# Substitutions in an antibody Fv against a DUF4926 protein

The target was a DUF4926 domain-containing protein from Cyanobacteriota.

Target sequence: MSRVSDRPQTAVPSACHIQLAEVMELNDPNQAWQVRSGTVVLCRIVDGVQQCFFTAHAGEVIFGVPTQDSELVAIAIEPATITAIS

Starting Fv, with each chain numbered sequentially: VH: EVQLVQSGAEVKKPGSSVKVSCKASGGTFLRSMISWVRQAPGQGLEWMGVILTIVDLTNYAQKFQGRVTITADESTSTAYMELSSLRSEDTAVYYCARADSRSYTLDSWGQGTLVTVSS VL: NFMLTQPHSVSESPGKTVTISCTRSSGSIGSDSVQWYQQRPGSAPTTVIYEDSKRPSGVPDRFSGSIDSSSNSASLTISGLKTEDEADYYCQSSDRSIFLIVFGGGTKLTVL

Structure prediction before any mutation:
Amino acid sequence: MSRVSDRPQTAVPSACHIQLAEVMELNDPNQAWQVRSGTVVLCRIVDGVQQCFFTAHAGEVIFGVPTQDSELVAIAIEPATITAIS
Amino acid sequence: EVQLVQSGAEVKKPGSSVKVSCKASGGTFLRSMISWVRQAPGQGLEWMGVILTIVDLTNYAQKFQGRVTITADESTSTAYMELSSLRSEDTAVYYCARADSRSYTLDSWGQGTLVTVSS
Amino acid sequence: NFMLTQPHSVSESPGKTVTISCTRSSGSIGSDSVQWYQQRPGSAPTTVIYEDSKRPSGVPDRFSGSIDSSSNSASLTISGLKTEDEADYYCQSSDRSIFLIVFGGGTKLTVL
């Protein structure tokens, strides 16, 4: 079974593997990621004050934000695999 | 550049506990891994454990499991290492160091805290 | 987990080249980065090599690091030895999947 599509096909980025304590910046508001395995914590940094507000488990989606007013990071608290979604 | 300043030298009796502080300034304590490493006189570096300060996630070297506790207070940018049931062989200089979260490189070291355990 | 084994001591004359080895006991040397620290007497250690072969700012280019997969080892090479290079040198690696840091036993470098 094959599909024919007029929509542009873009390469799907490979899975990103995030080790324990590794930090991933979420600074692109046009990029989303799905957690495939493991656990990441989302933390916002405003004026040097860090506030962790969400724990993302497998199946959950995380989004980037613009960096002008704050930083958003994901931190792995167990080894994690995430994949880009369009 | 982060600076790590440790508490002063201590003299302790066998069986007691010691708690060493490590205050970060000028820096990035918020996302830091803080590792504790000791060095007995004339001996090598001995890793004790690490904390990821943002979520208080720890791991300890097996040798120290059950005797060491590493904590952090983000409001004061200070990490602590407490070692209990002290013995004479715990006499050492105790260092804190900031580990880079990507490579686990210890890229800033405190000045060291001498702990002497004697009766 | 794994151990990192270093020679206990090495010596060489000023102006010559020395290599200090760091052999990993199990798992691949390439699975996590290798760092090298210099410690002079009475001082805290300082980083001379990180991420296998990178130098921090201020470390002279006569310090170099390398990985040899076939012997499962890392090496610190110091060329143009100076008397100020006399120090203890430690390799360090990690297992980032379990939040683990491992040091080698250290090597005393004597510059004769």

Nothing here was measured: every structure and every effect on binding is a prediction.

## Light R96V + S97L

In CDR-L3, light Arg96 lay against target Gln19 and shared a backbone hydrogen bond with Leu20. Light Ser97 grazed target Gln19, Leu20 and Pro79. With valine and leucine in their places, predicted binding was weaker, and the start remained the running best. The variant could not be placed reliably, and neither substitution could be singled out.

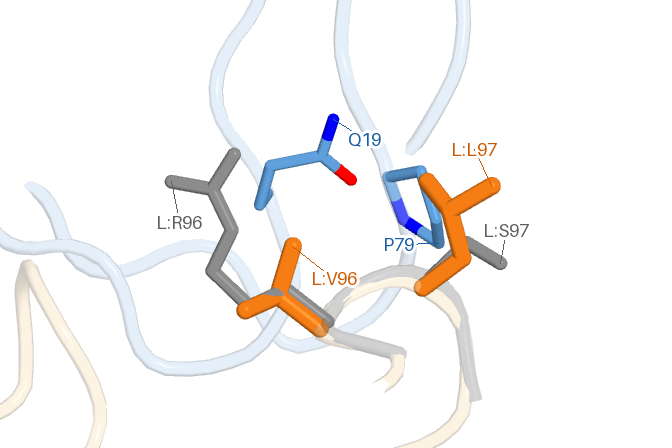
Light R96V + S97L overlaid on the earlier pose, with old side chains gray, new ones orange, and target Gln19 and Pro79 blue. Dashes in these pictures mark polar contacts in a single prediction; the text goes by what most predictions agree on, which may be fewer bonds.

## Heavy R31I + L57F, light R96L + I98T

Heavy Arg31 formed a salt bridge with target Glu71 and leaned on Val23, Ile45 and Val73. Heavy Leu57 touched target Leu20, light Ile98 brushed it, and light Arg96 met both Gln19 and Leu20. Computed binding went down when all four changed. No trustworthy pose emerged, though isoleucine cannot form a salt bridge, which was one possible cost.

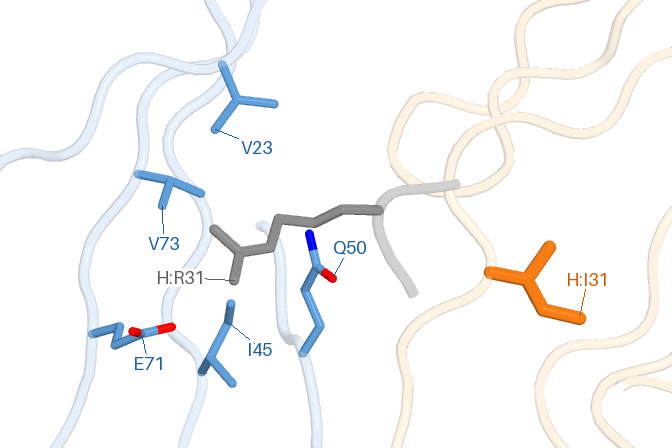
Heavy R31I overlaid on the earlier pose, near target Val23, Ile45, Gln50, Glu71 and Val73.

## Light S97L

This variant changed only light Ser97, which skimmed target Gln19, Leu20 and Pro79. Leucine was expected to hurt, so the earlier loss from light R96V + S97L need not have come from R96V. The larger side chain may have crowded the loop, but there was no dependable structure to check.

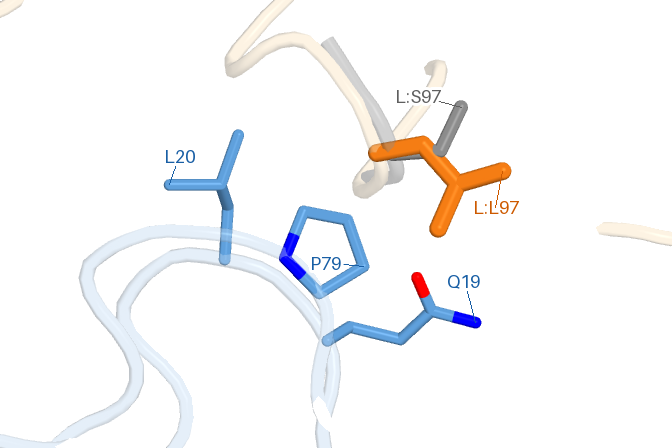
Light S97L overlaid on the earlier pose, beside target Gln19, Leu20 and Pro79.

## Heavy R102L

Heavy Arg102, in CDR-H3, made only glancing contact with target Glu22. Replacing it with leucine was predicted to destabilize the complex. The new contacts were uncertain, but a positive charge near a glutamate may have been useful even without close packing.

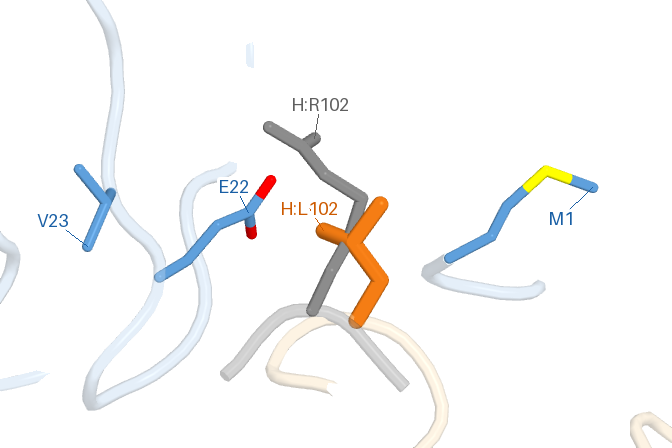
Heavy R102L with target Met1, Glu22 and Val23.

## Heavy L30D + light R96K

Heavy Leu30, in CDR-H1, rested on target Gly48, Val49 and Gln50, while light Arg96 lay along Gln19. Aspartate and lysine at these positions gave weaker predicted binding, so the start stayed in place. The model settled on no clear pose. Lysine preserved a charge, whereas aspartate introduced one where a hydrocarbon had packed, making heavy L30D the likelier but unproven cause.

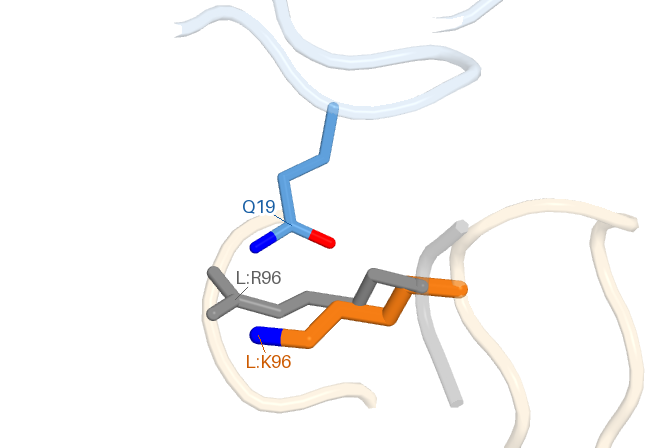
Light R96K beside target Gln19.

## Heavy R31K + L57M

Lysine replaced heavy Arg31, the partner of target Glu71, and methionine replaced heavy Leu57, which touched target Leu20 from CDR-H2. Computed binding went up, and the pair became part of the running best.

Heavy Lys31 formed salt bridges with both Glu25 and Glu71 of the target and still touched Ile45. Heavy Met57 reached target Leu20, Ala21 and Ile77. Nearby, heavy Ile54 traded target Cys52 for Ile45, and heavy Met33 lost Ala21. Better charge pairing, a more adaptable hydrophobic side chain, or both could explain the gain.

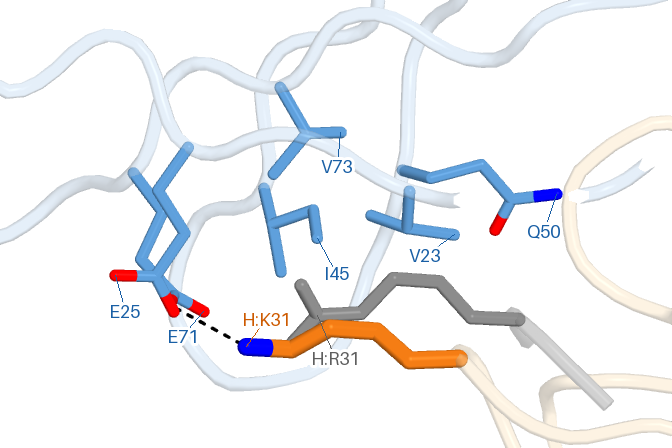
Heavy R31K among target Val23, Glu25, Ile45, Gln50, Glu71 and Val73.

## Heavy L30S + S32L + T53I + S101T

In the running best, heavy Leu30 sat against target Gly48 and Gln50, and heavy Ser32 had no consistent partner. Heavy Thr53 just reached target Gln50, and heavy Ser101 brushed Ala21 and Val23. Together, the four substitutions were expected to hurt badly, and the variant was dropped. Without a reliable pose, lost packing at position 30 and added bulk elsewhere were both plausible causes.

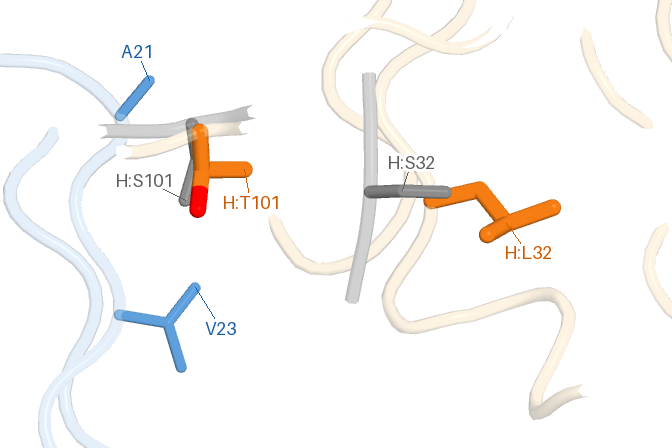
Heavy S32L + S101T overlaid on the earlier pose, with target Ala21 and Val23.

## Heavy L30S + K31R + M57L + S101T

This variant repeated heavy L30S and S101T. It also restored the starting residues in place of heavy Lys31, which bridged target Glu25 and Glu71, and heavy Met57, which touched Leu20, Ala21 and Ile77. Predicted binding was far weaker than for the running best, and the contacts could not be resolved. Undoing a favorable pair probably contributed, while suspicion also fell on the two substitutions shared with the previous variant.

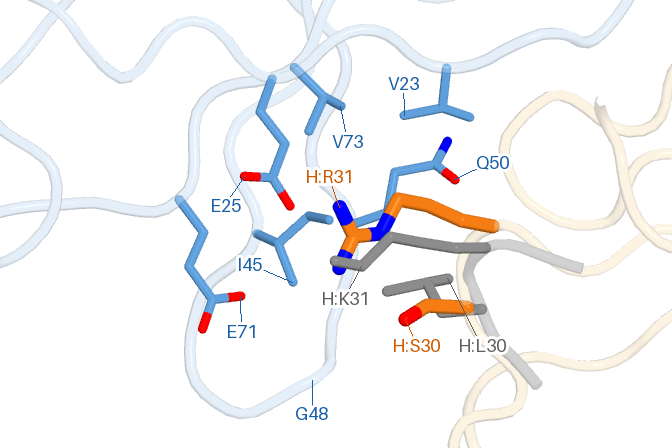
Heavy L30S + K31R with target Val23, Glu25, Ile45, Gly48, Gln50, Glu71 and Val73.

## Heavy T53I

Heavy Thr53, at the fringe of target Gln50, was now changed alone. Isoleucine was predicted to stabilize the complex and was carried forward. It had no lasting contact with the target, although heavy Val55 gained one with target Val41. Direct contacts therefore did not explain the result; isoleucine may have adjusted how CDR-H2 presented its other side chains.

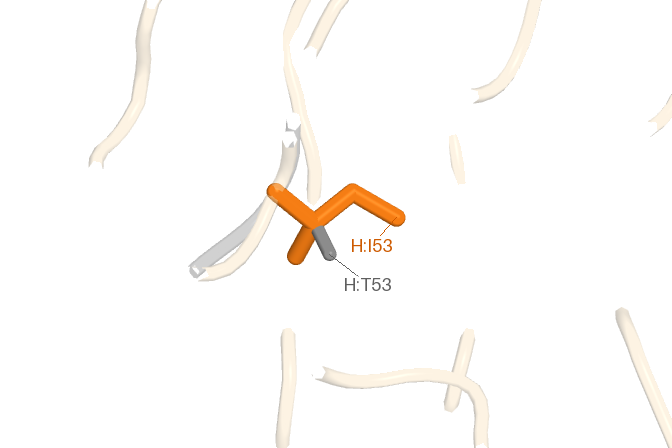
Heavy T53I, with no target residue close enough to be drawn.

## Heavy V55I, light R96Y + I98A + F99V

Heavy Val55 lay on target Val41 and Ile75. In the light chain, Arg96 touched target Gln19, Ile98 grazed target Leu20, and Phe99 covered target Leu20 and Ala21. With all four replaced, predicted binding was stronger, and this variant became the running best.

Heavy Ile55 kept only the Ile75 contact, while light Tyr96, Ala98 and Val99 retained their predecessors' partners. Target Val23 gained packing from heavy Leu52 and a hydrogen bond to its backbone from heavy Ser101. That suggested a small resettling of the interface, without showing which substitution was responsible.

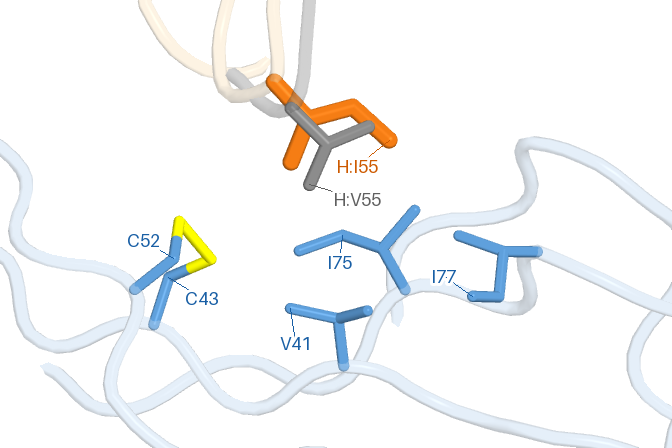
Heavy V55I near target Val41, Cys43, Cys52, Ile75 and Ile77.

## Heavy I55V

Heavy Ile55, resting on target Ile75, was returned to valine. Computed binding went down, so isoleucine stayed. Valine still reached Ile75, but heavy Leu52 lost touch with target Val23. Isoleucine's extra carbon probably filled this hydrophobic patch better, and heavy V55I had likely contributed to the preceding gain.

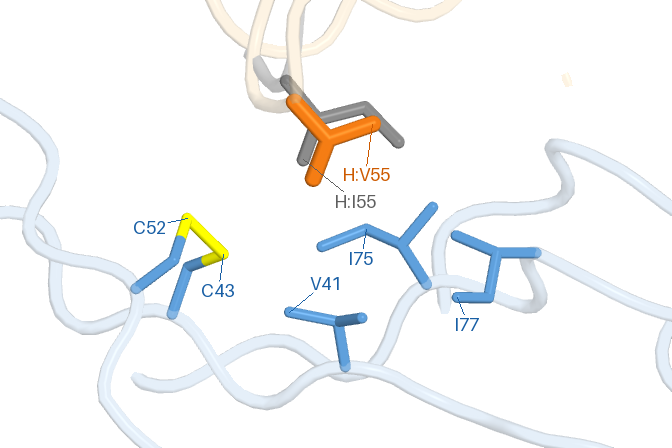
Heavy I55V near target Val41, Cys43, Cys52, Ile75 and Ile77.

## Light V99F

Light Val99 contacted target Leu20 and Ala21. Restoring phenylalanine was expected to help, and it joined the running best. The ring had the same partners and presumably covered them more fully. The contact between heavy Leu52 and target Val23 disappeared here too, so that contact alone was a poor guide to the outcome. A favorable group of substitutions had evidently included one worth reversing.

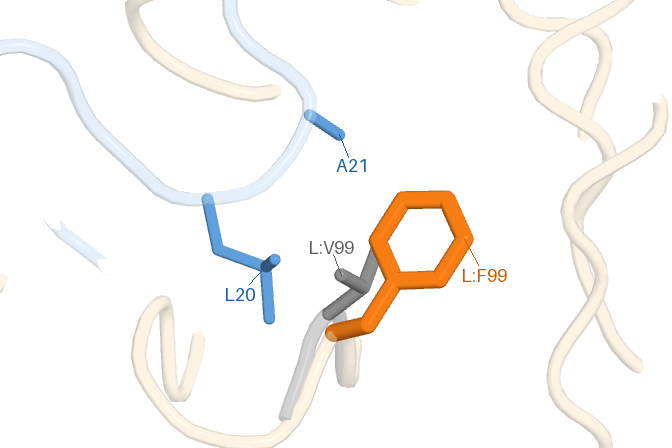
Light V99F against target Leu20 and Ala21.

## Heavy Y104I

Heavy Tyr104, in CDR-H3, hydrogen-bonded to the backbone of target Leu20. With isoleucine there, computed binding went down sharply, and tyrosine was retained. No convincing pose was found. Isoleucine lacks both the hydroxyl and the reach of tyrosine, so the likely cost was the hydrogen bond, the ring that positioned it, or both.

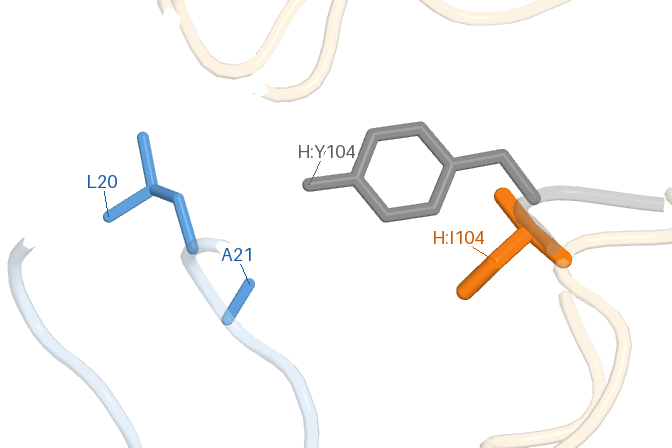
Heavy Y104I beside target Leu20 and Ala21.

## Heavy S101T

Heavy Ser101 touched target Glu22 and hydrogen-bonded to the backbone of Val23. Threonine left predicted binding about the same and was not adopted. It kept both contacts, consistent with its similar hydroxyl. This tolerance made heavy L30S the stronger suspect in the two earlier variants containing both substitutions, although the surrounding sequence had since changed.

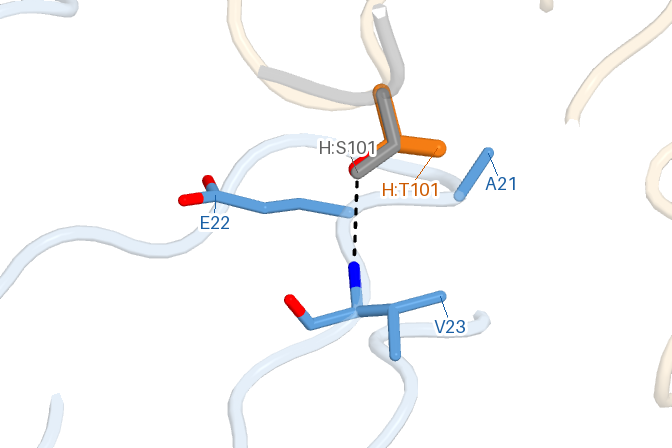
Heavy S101T with target Ala21, Glu22 and Val23.

## Heavy S101N

The same serine, alongside target Glu22 and Val23, was next replaced by asparagine. This substitution was predicted to stabilize the complex and entered the running best.

Heavy Asn101 bonded to the backbone of target Ala21 instead. Its neighbor, heavy Arg102, gained a hydrogen bond to the backbone of target His17 and another from its own backbone to Gln19. Heavy Met33 regained target Ala21, while heavy Met57 lost it and heavy Ile54 lost Ile45. The longer amide side chain seemed to reposition CDR-H3 for hydrogen bonding that outweighed the lost packing.

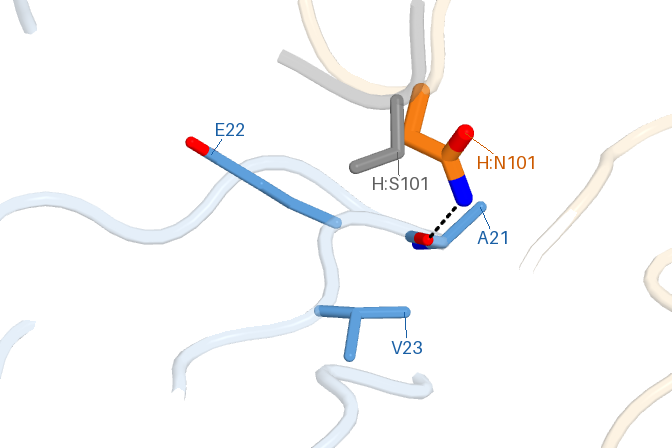
Heavy S101N with target Ala21, Glu22 and Val23.

## Heavy R102Y

Heavy Arg102 now lay against target Glu22 in a salt bridge, besides bonding to His17 and Gln19. Tyrosine made predicted binding far weaker, so arginine stayed. The ring rested on target Arg3 and Gln19 without those polar interactions, and heavy Lys31 lost contact with target Val23. As with leucine earlier, a neutral side chain appeared unable to replace the positive charge near Glu22.

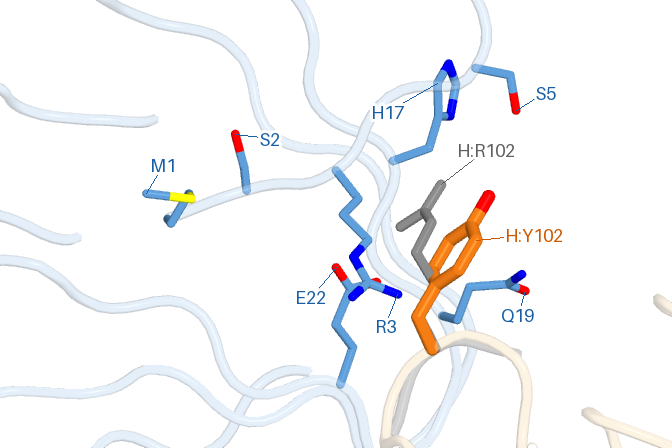
Heavy R102Y with target residues including Arg3, His17, Gln19 and Glu22.

## The resulting design

The best design overall was the heavy S101N variant. Relative to the start, it carried heavy R31K + T53I + V55I + L57M + S101N and light R96Y + I98A. Its predicted binding was far stronger than the start's, and its interface was modelled with confidence.

Final sequence: VH: EVQLVQSGAEVKKPGSSVKVSCKASGGTFLKSMISWVRQAPGQGLEWMGVILIIIDMTNYAQKFQGRVTITADESTSTAYMELSSLRSEDTAVYYCARADNRSYTLDSWGQGTLVTVSS VL: NFMLTQPHSVSESPGKTVTISCTRSSGSIGSDSVQWYQQRPGSAPTTVIYEDSKRPSGVPDRFSGSIDSSSNSASLTISGLKTEDEADYYCQSSDYSAFLIVFGGGTKLTVL

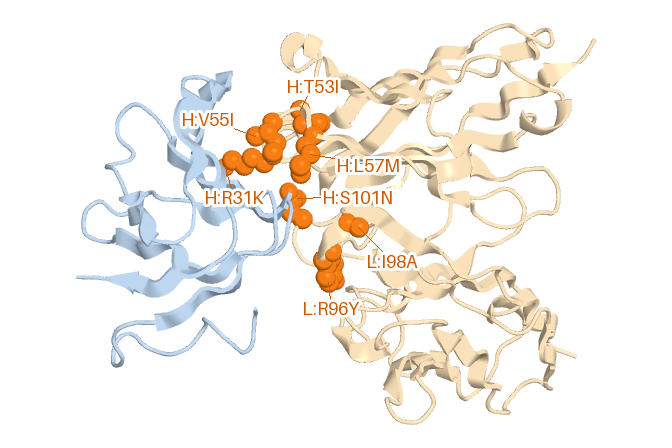
The whole final complex, with the target pale blue, the binder pale orange, and side chains that differ from the start as orange spheres.

## What this target wants from a binder

The predictions favored a CDR-H3 that hydrogen-bonded to the target's backbone: heavy Asn101 to Ala21, heavy Arg102 to His17, and heavy Tyr104 to Leu20. They also favored positive charges facing the target's glutamates, with heavy Arg102 at Glu22 and heavy Lys31 at Glu25 and Glu71. Lysine's advantage over arginine, however, was never separated from heavy L57M.

Around these polar contacts, substantial hydrophobic side chains were preferred. Isoleucine outperformed valine at heavy 55, over target Ile75, and phenylalanine outperformed valine at light 99, over Leu20 and Ala21. Heavy Ile53 was favored without steady target contact. Heavy Leu30, Met33, Leu52 and Ile54 and light Tyr96 completed the packing, though none was tested alone.

The predictions argued against removing the charge at heavy 102, trading heavy Tyr104 for an aliphatic residue such as isoleucine, or putting leucine at light 97. Less directly, they also disfavored small polar or acidic residues in place of heavy Leu30.